Researcher: The target is SdhE, an FAD assembly factor from Gammaproteobacteria, and the binder is an antibody Fv, numbered sequentially along each chain.

Target: MSNTPANDGRLRWLLRRGMKELDVLMERYYASRFAQAPVEEKAAFLRLVTLAEDPDIWAWVMGHEAVPAEYEALIEQLRIHR

Starting design: VH: EVQLQESGAELMKPGASVKISCKATGYIGTRNIWEWIKQRPGHSLEWIGEIDANFDEKYYNEKVKGKVTFTADASSNTAYMQLSSLTSEDSAVYYCARYAPNNIYWGQGTTLTVSS VL: DIELTQSPATLSVTPGDSVSLSCRASQSLLGQLHWYQQKSHESPRLLIKYVTDRSSGIPSRFSGSGSGTDFTLSINSVETEDFGVYFCQQELNIPFTFGGGTKLDIK

How does it sit?

Modeller: All structures and outcomes here are computed, with a prediction's interface score standing in for an assay. Heavy E50, E57 and Y59 gather around target R10, W13 and R16, while heavy T30 and P101 meet the target's loop residue E53. The light chain touches the target's N-terminal region and the helix carrying A43, L46 and R47.

Researcher: With that as the current lead, what does light F96Y do?

Modeller: Predicted affinity falls sharply. The phenylalanine in CDR-L3 packs against target R10, and tyrosine adds a hydrogen bond to that residue's backbone. However, the pose shifts and heavy T30 loses its hydrogen bonds to target E53. Accommodating the hydroxyl may cost more than its bond returns.

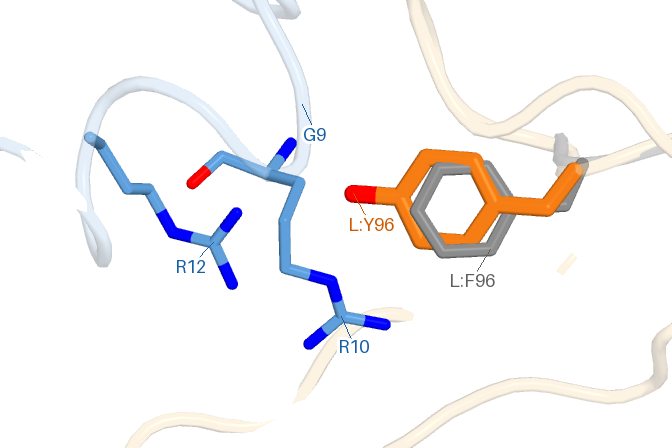
Light F96Y near target G9, R10 and R12, with the old binder laid onto the new pose, the old side chain gray, the new one orange and the target blue. Dashes in these pictures mark polar contacts in a single prediction; the text goes by what most predictions agree on, which may be fewer bonds.

Researcher: And heavy R31W, in CDR-H1?

Modeller: It is expected to reduce affinity greatly. Arginine hydrogen-bonds to the backbone of target L14 and lies against target R17, despite their like charges. Tryptophan trades this for packing on target W13 and L14. The pose moves and heavy T30 again lets go of target E53, suggesting that the bulky ring fits poorly.

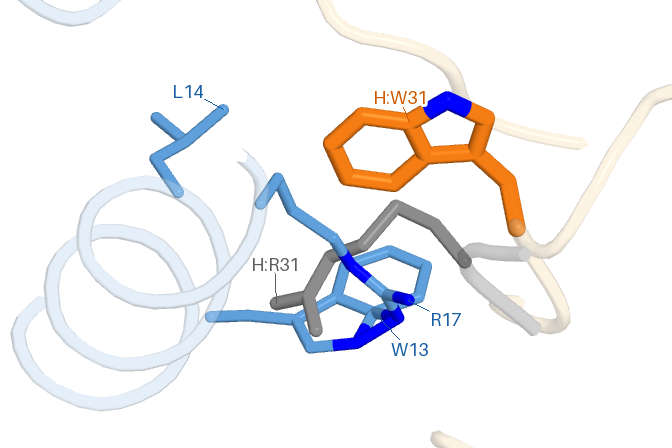
Heavy R31W near target W13, L14 and R17, with the old binder laid onto the new pose.

Researcher: What about light K49R?

Modeller: It is inferior by the score. This framework lysine rests on target L51, close to the positive target R47. Arginine keeps the charge but only grazes L51, and heavy Y99 loses contact with target T50. The loss of packing probably explains the drop.

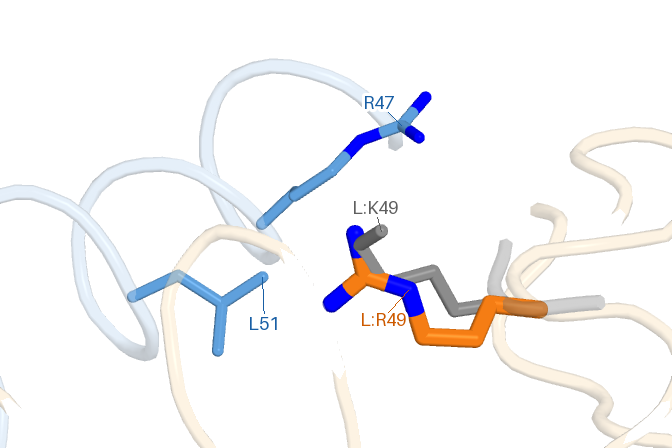
Light K49R beside target R47 and L51.

Researcher: How does its neighbour, light Y50V, fare?

Modeller: Predicted affinity is essentially unchanged. Tyrosine in CDR-L2 packs on target R47, whereas valine touches R47, T50 and L51 and hydrogen-bonds to R47 through its backbone. In the shifted pose, heavy E57 gains a salt bridge to target R12 while heavy T30 loses its bonds to target E53. Gains and losses seem to cancel, and tyrosine stays.

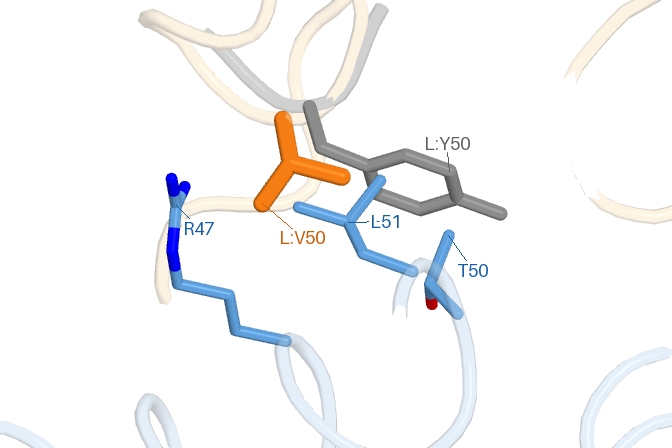
Light Y50V near target R47, T50 and L51, with the old binder laid onto the new pose.

Researcher: What happens with heavy T30Y?

Modeller: It ties with the current lead. Threonine bonds to target E53 through both its backbone and its side chain. Tyrosine keeps the backbone bond and packs against target E53 and P55, which may make up for the missing one. The mutation is not kept.

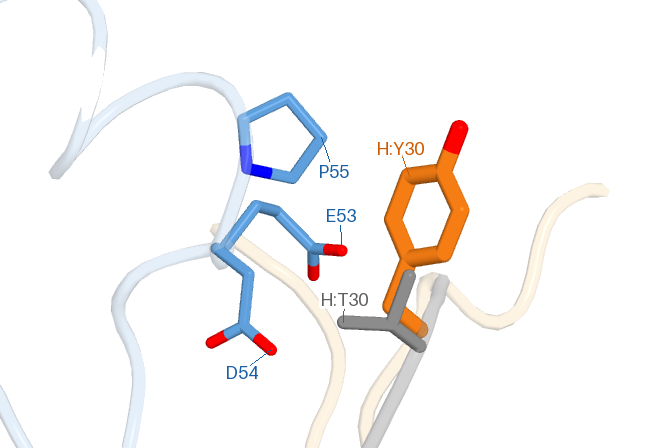
Heavy T30Y beside target E53, D54 and P55.

Researcher: And heavy E50W?

Modeller: Predicted affinity falls. The glutamate forms a salt bridge with target R10 and packs on both R10 and W13. Tryptophan retains only the W13 contact, and heavy Y59 also comes away from R10. A neutral ring is apparently a poor substitute for an acid facing this arginine.

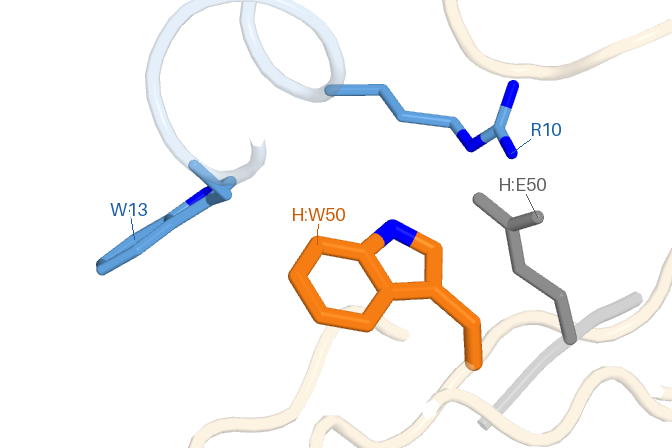
Heavy E50W beside target R10 and W13.

Researcher: Light D53M also replaces an acid. What follows?

Modeller: Predicted affinity holds steady. Aspartate in CDR-L2 makes a salt bridge with target R47, while methionine merely brushes target R47 and E70. That bridge may contribute little overall, as often happens when water competes for the charges. Aspartate remains.

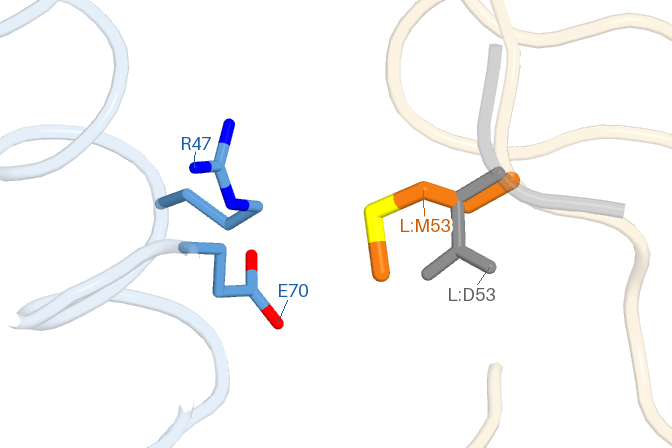
Light D53M beside target R47 and E70.

Researcher: What does light N93V do?

Modeller: It is level by the score, so it is not adopted. Asparagine packs on target P5 and A6 and bonds to the A6 backbone. Valine only skims target P5, A6 and N7, and light K49 loses its packing on target L51. The contacts do not explain why these losses cost so little.

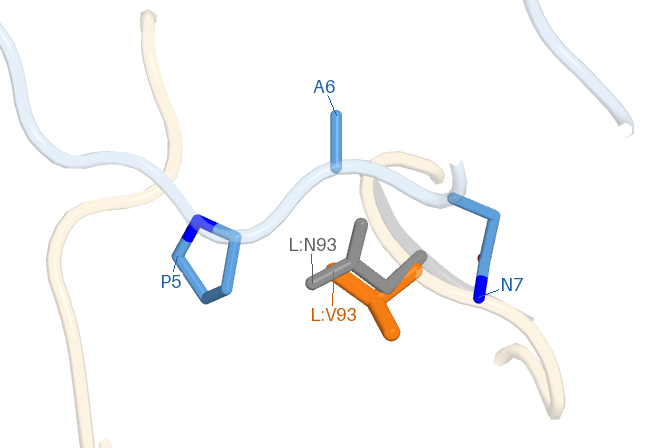
Light N93V beside target P5, A6 and N7.

Researcher: Back in CDR-H1, what about heavy R31H?

Modeller: It is expected to reduce affinity. Histidine gives up arginine's bond to the target L14 backbone, bonding instead to target R17 and the V49 backbone, and heavy F55 loses contact with target R16. Since both histidine and tryptophan trail arginine, this site may prefer a long, flexible side chain to a ring.

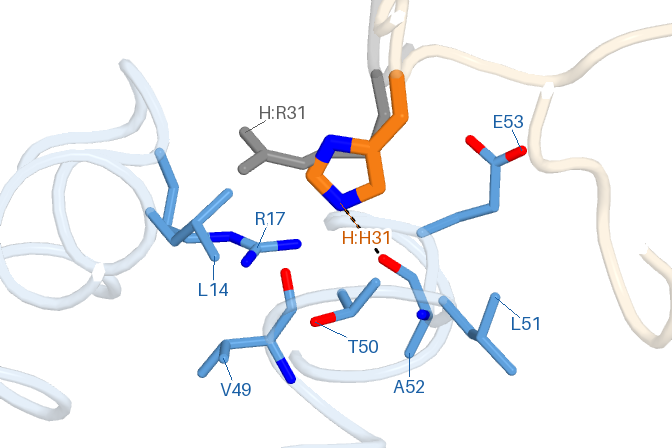
Heavy R31H among target L14, R17 and V49 to E53.

Researcher: And heavy P101N, in CDR-H3?

Modeller: Predicted affinity rises. Proline packs on target E53 but has no backbone NH to donate. With asparagine, the backbone hydrogen-bonds to E53, and heavy T30 gains packing and a hydrogen bond at target D54. Freeing that NH plausibly helps secure the acidic loop. This becomes the current lead.

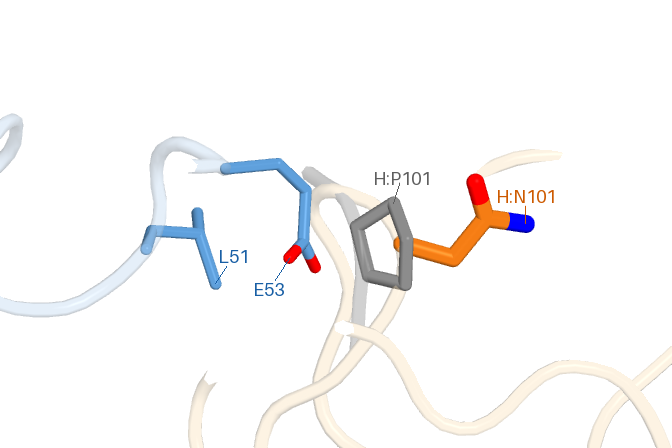
Heavy P101N beside target L51 and E53.

Researcher: On that background, how does heavy T30S compare?

Modeller: It makes no appreciable difference to the score. Serine reproduces threonine's bonds to target E53 and the D54 backbone, along with the packing on D54. The methyl group looks dispensable, but threonine stays.

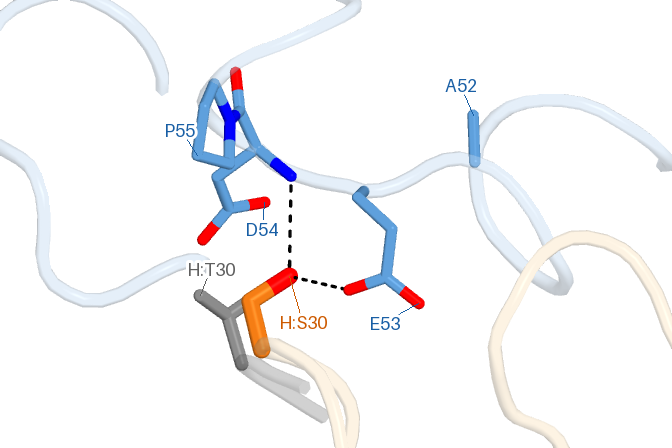
Heavy T30S beside target A52, E53, D54 and P55.

Researcher: What about heavy E35D?

Modeller: Predicted affinity stays about the same. In the current lead, this glutamate forms a salt bridge with target R10, but the shorter aspartate makes no lasting contact. New hydrogen bonds, from heavy R31 to the target T50 backbone and from heavy Y59 to target W13, may compensate. Glutamate is retained.

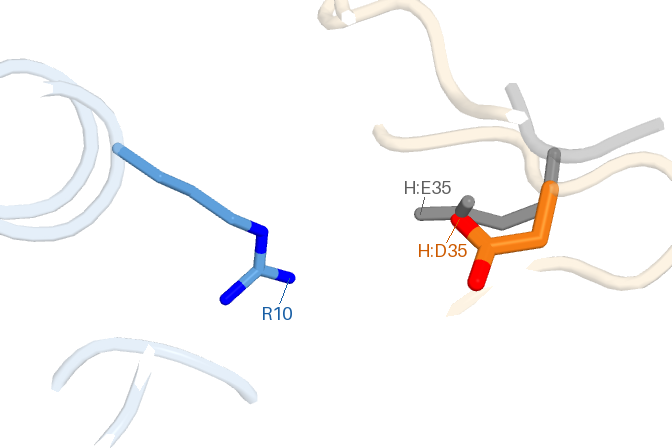
Heavy E35D near target R10.

Researcher: And light Q32L?

Modeller: It is inferior by the score. Glutamine in CDR-L1 packs on target L46 and hydrogen-bonds to the backbone of target A43. Leucine preserves the packing but has no polar tip, so the lost bond is the likely cause.

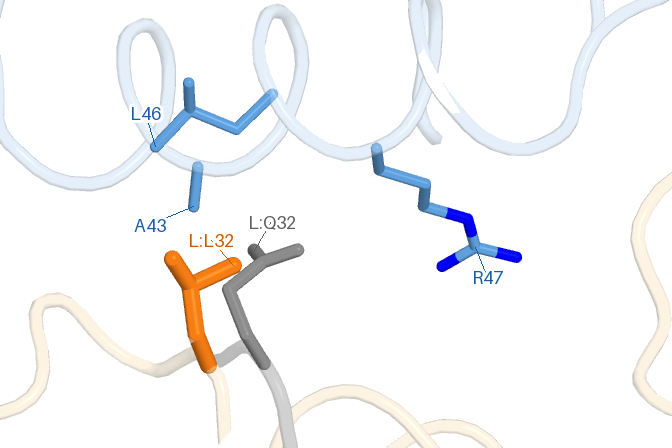
Light Q32L beside target A43, L46 and R47.

Researcher: What does heavy D52S do?

Modeller: It is expected to enhance affinity. Both residues sit against target W13, but with serine, heavy I33 also packs on that ring, and heavy R31 bonds to the target T50 backbone. A small neutral group probably suits the aromatic surface better than a charge with no salt-bridge partner. It joins heavy P101N in the current lead.

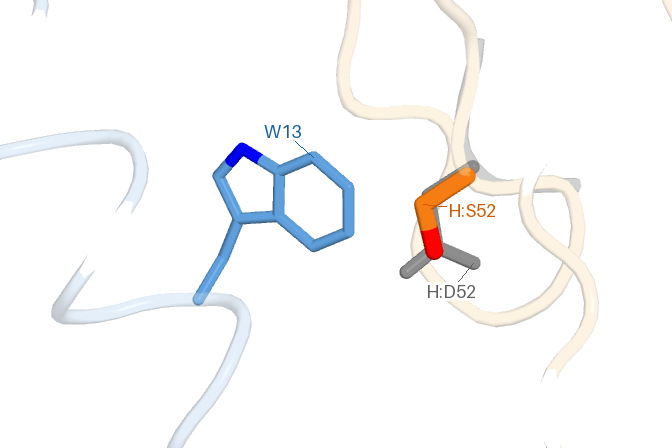
Heavy D52S beside target W13.

Researcher: And light G31L?

Modeller: Predicted affinity rises, and the mutation is kept. Glycine in CDR-L1 has no persistent target contact, whereas leucine packs on target E40 and A43, apparently filling unused space along the helix. Across the interface, heavy Y27 gains packing and a hydrogen bond at target E53, and heavy R31 packs on target L51.

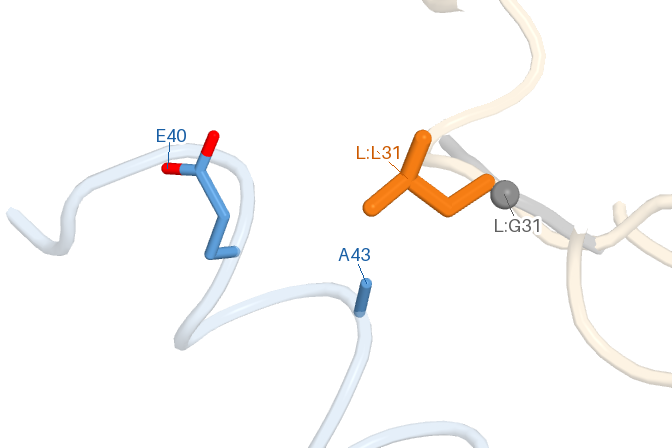
Light G31L beside target E40 and A43.

Researcher: Which design is best overall?

Modeller: The one carrying heavy P101N + heavy D52S + light G31L. It is far superior to the start by the score, and its interface is predicted with confidence.

Final design: VH: EVQLQESGAELMKPGASVKISCKATGYIGTRNIWEWIKQRPGHSLEWIGEISANFDEKYYNEKVKGKVTFTADASSNTAYMQLSSLTSEDSAVYYCARYANNNIYWGQGTTLTVSS VL: DIELTQSPATLSVTPGDSVSLSCRASQSLLLQLHWYQQKSHESPRLLIKYVTDRSSGIPSRFSGSGSGTDFTLSINSVETEDFGVYFCQQELNIPFTFGGGTKLDIK

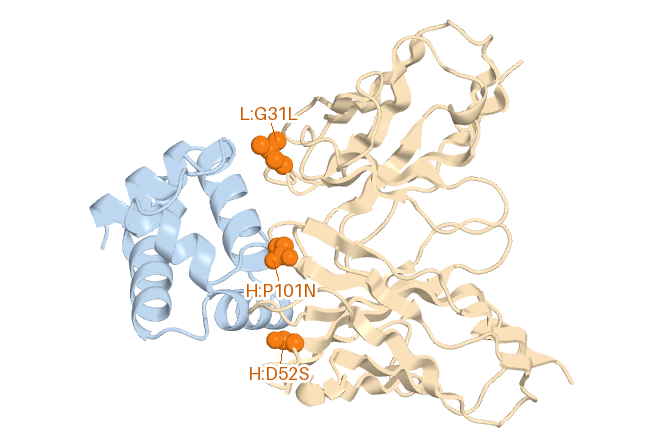
The whole final complex, with the target pale blue, the binder pale orange and the side chains that differ from the start as orange spheres.

Researcher: So what does this target want from a binder?

Modeller: Around target R10 and W13, the predictions favor an acid at heavy 50, a small neutral residue at heavy 52 and phenylalanine at light 96. At the target's E53 loop, they favor hydrogen-bond donors, including an available backbone NH at heavy 101, with flexible arginine nearby at heavy 31. Along target E40 to L51, they favor leucine for packing at light 31, glutamine's polar tip at light 32 and lysine at light 49.

Heavy 30 and 35 and light 50, 53 and 93 tolerate the replacements tried. The changes to avoid, on these predictions, are rings at heavy 31 or 50, an added hydroxyl at light 96, arginine at light 49 and a purely hydrophobic side chain at light 32.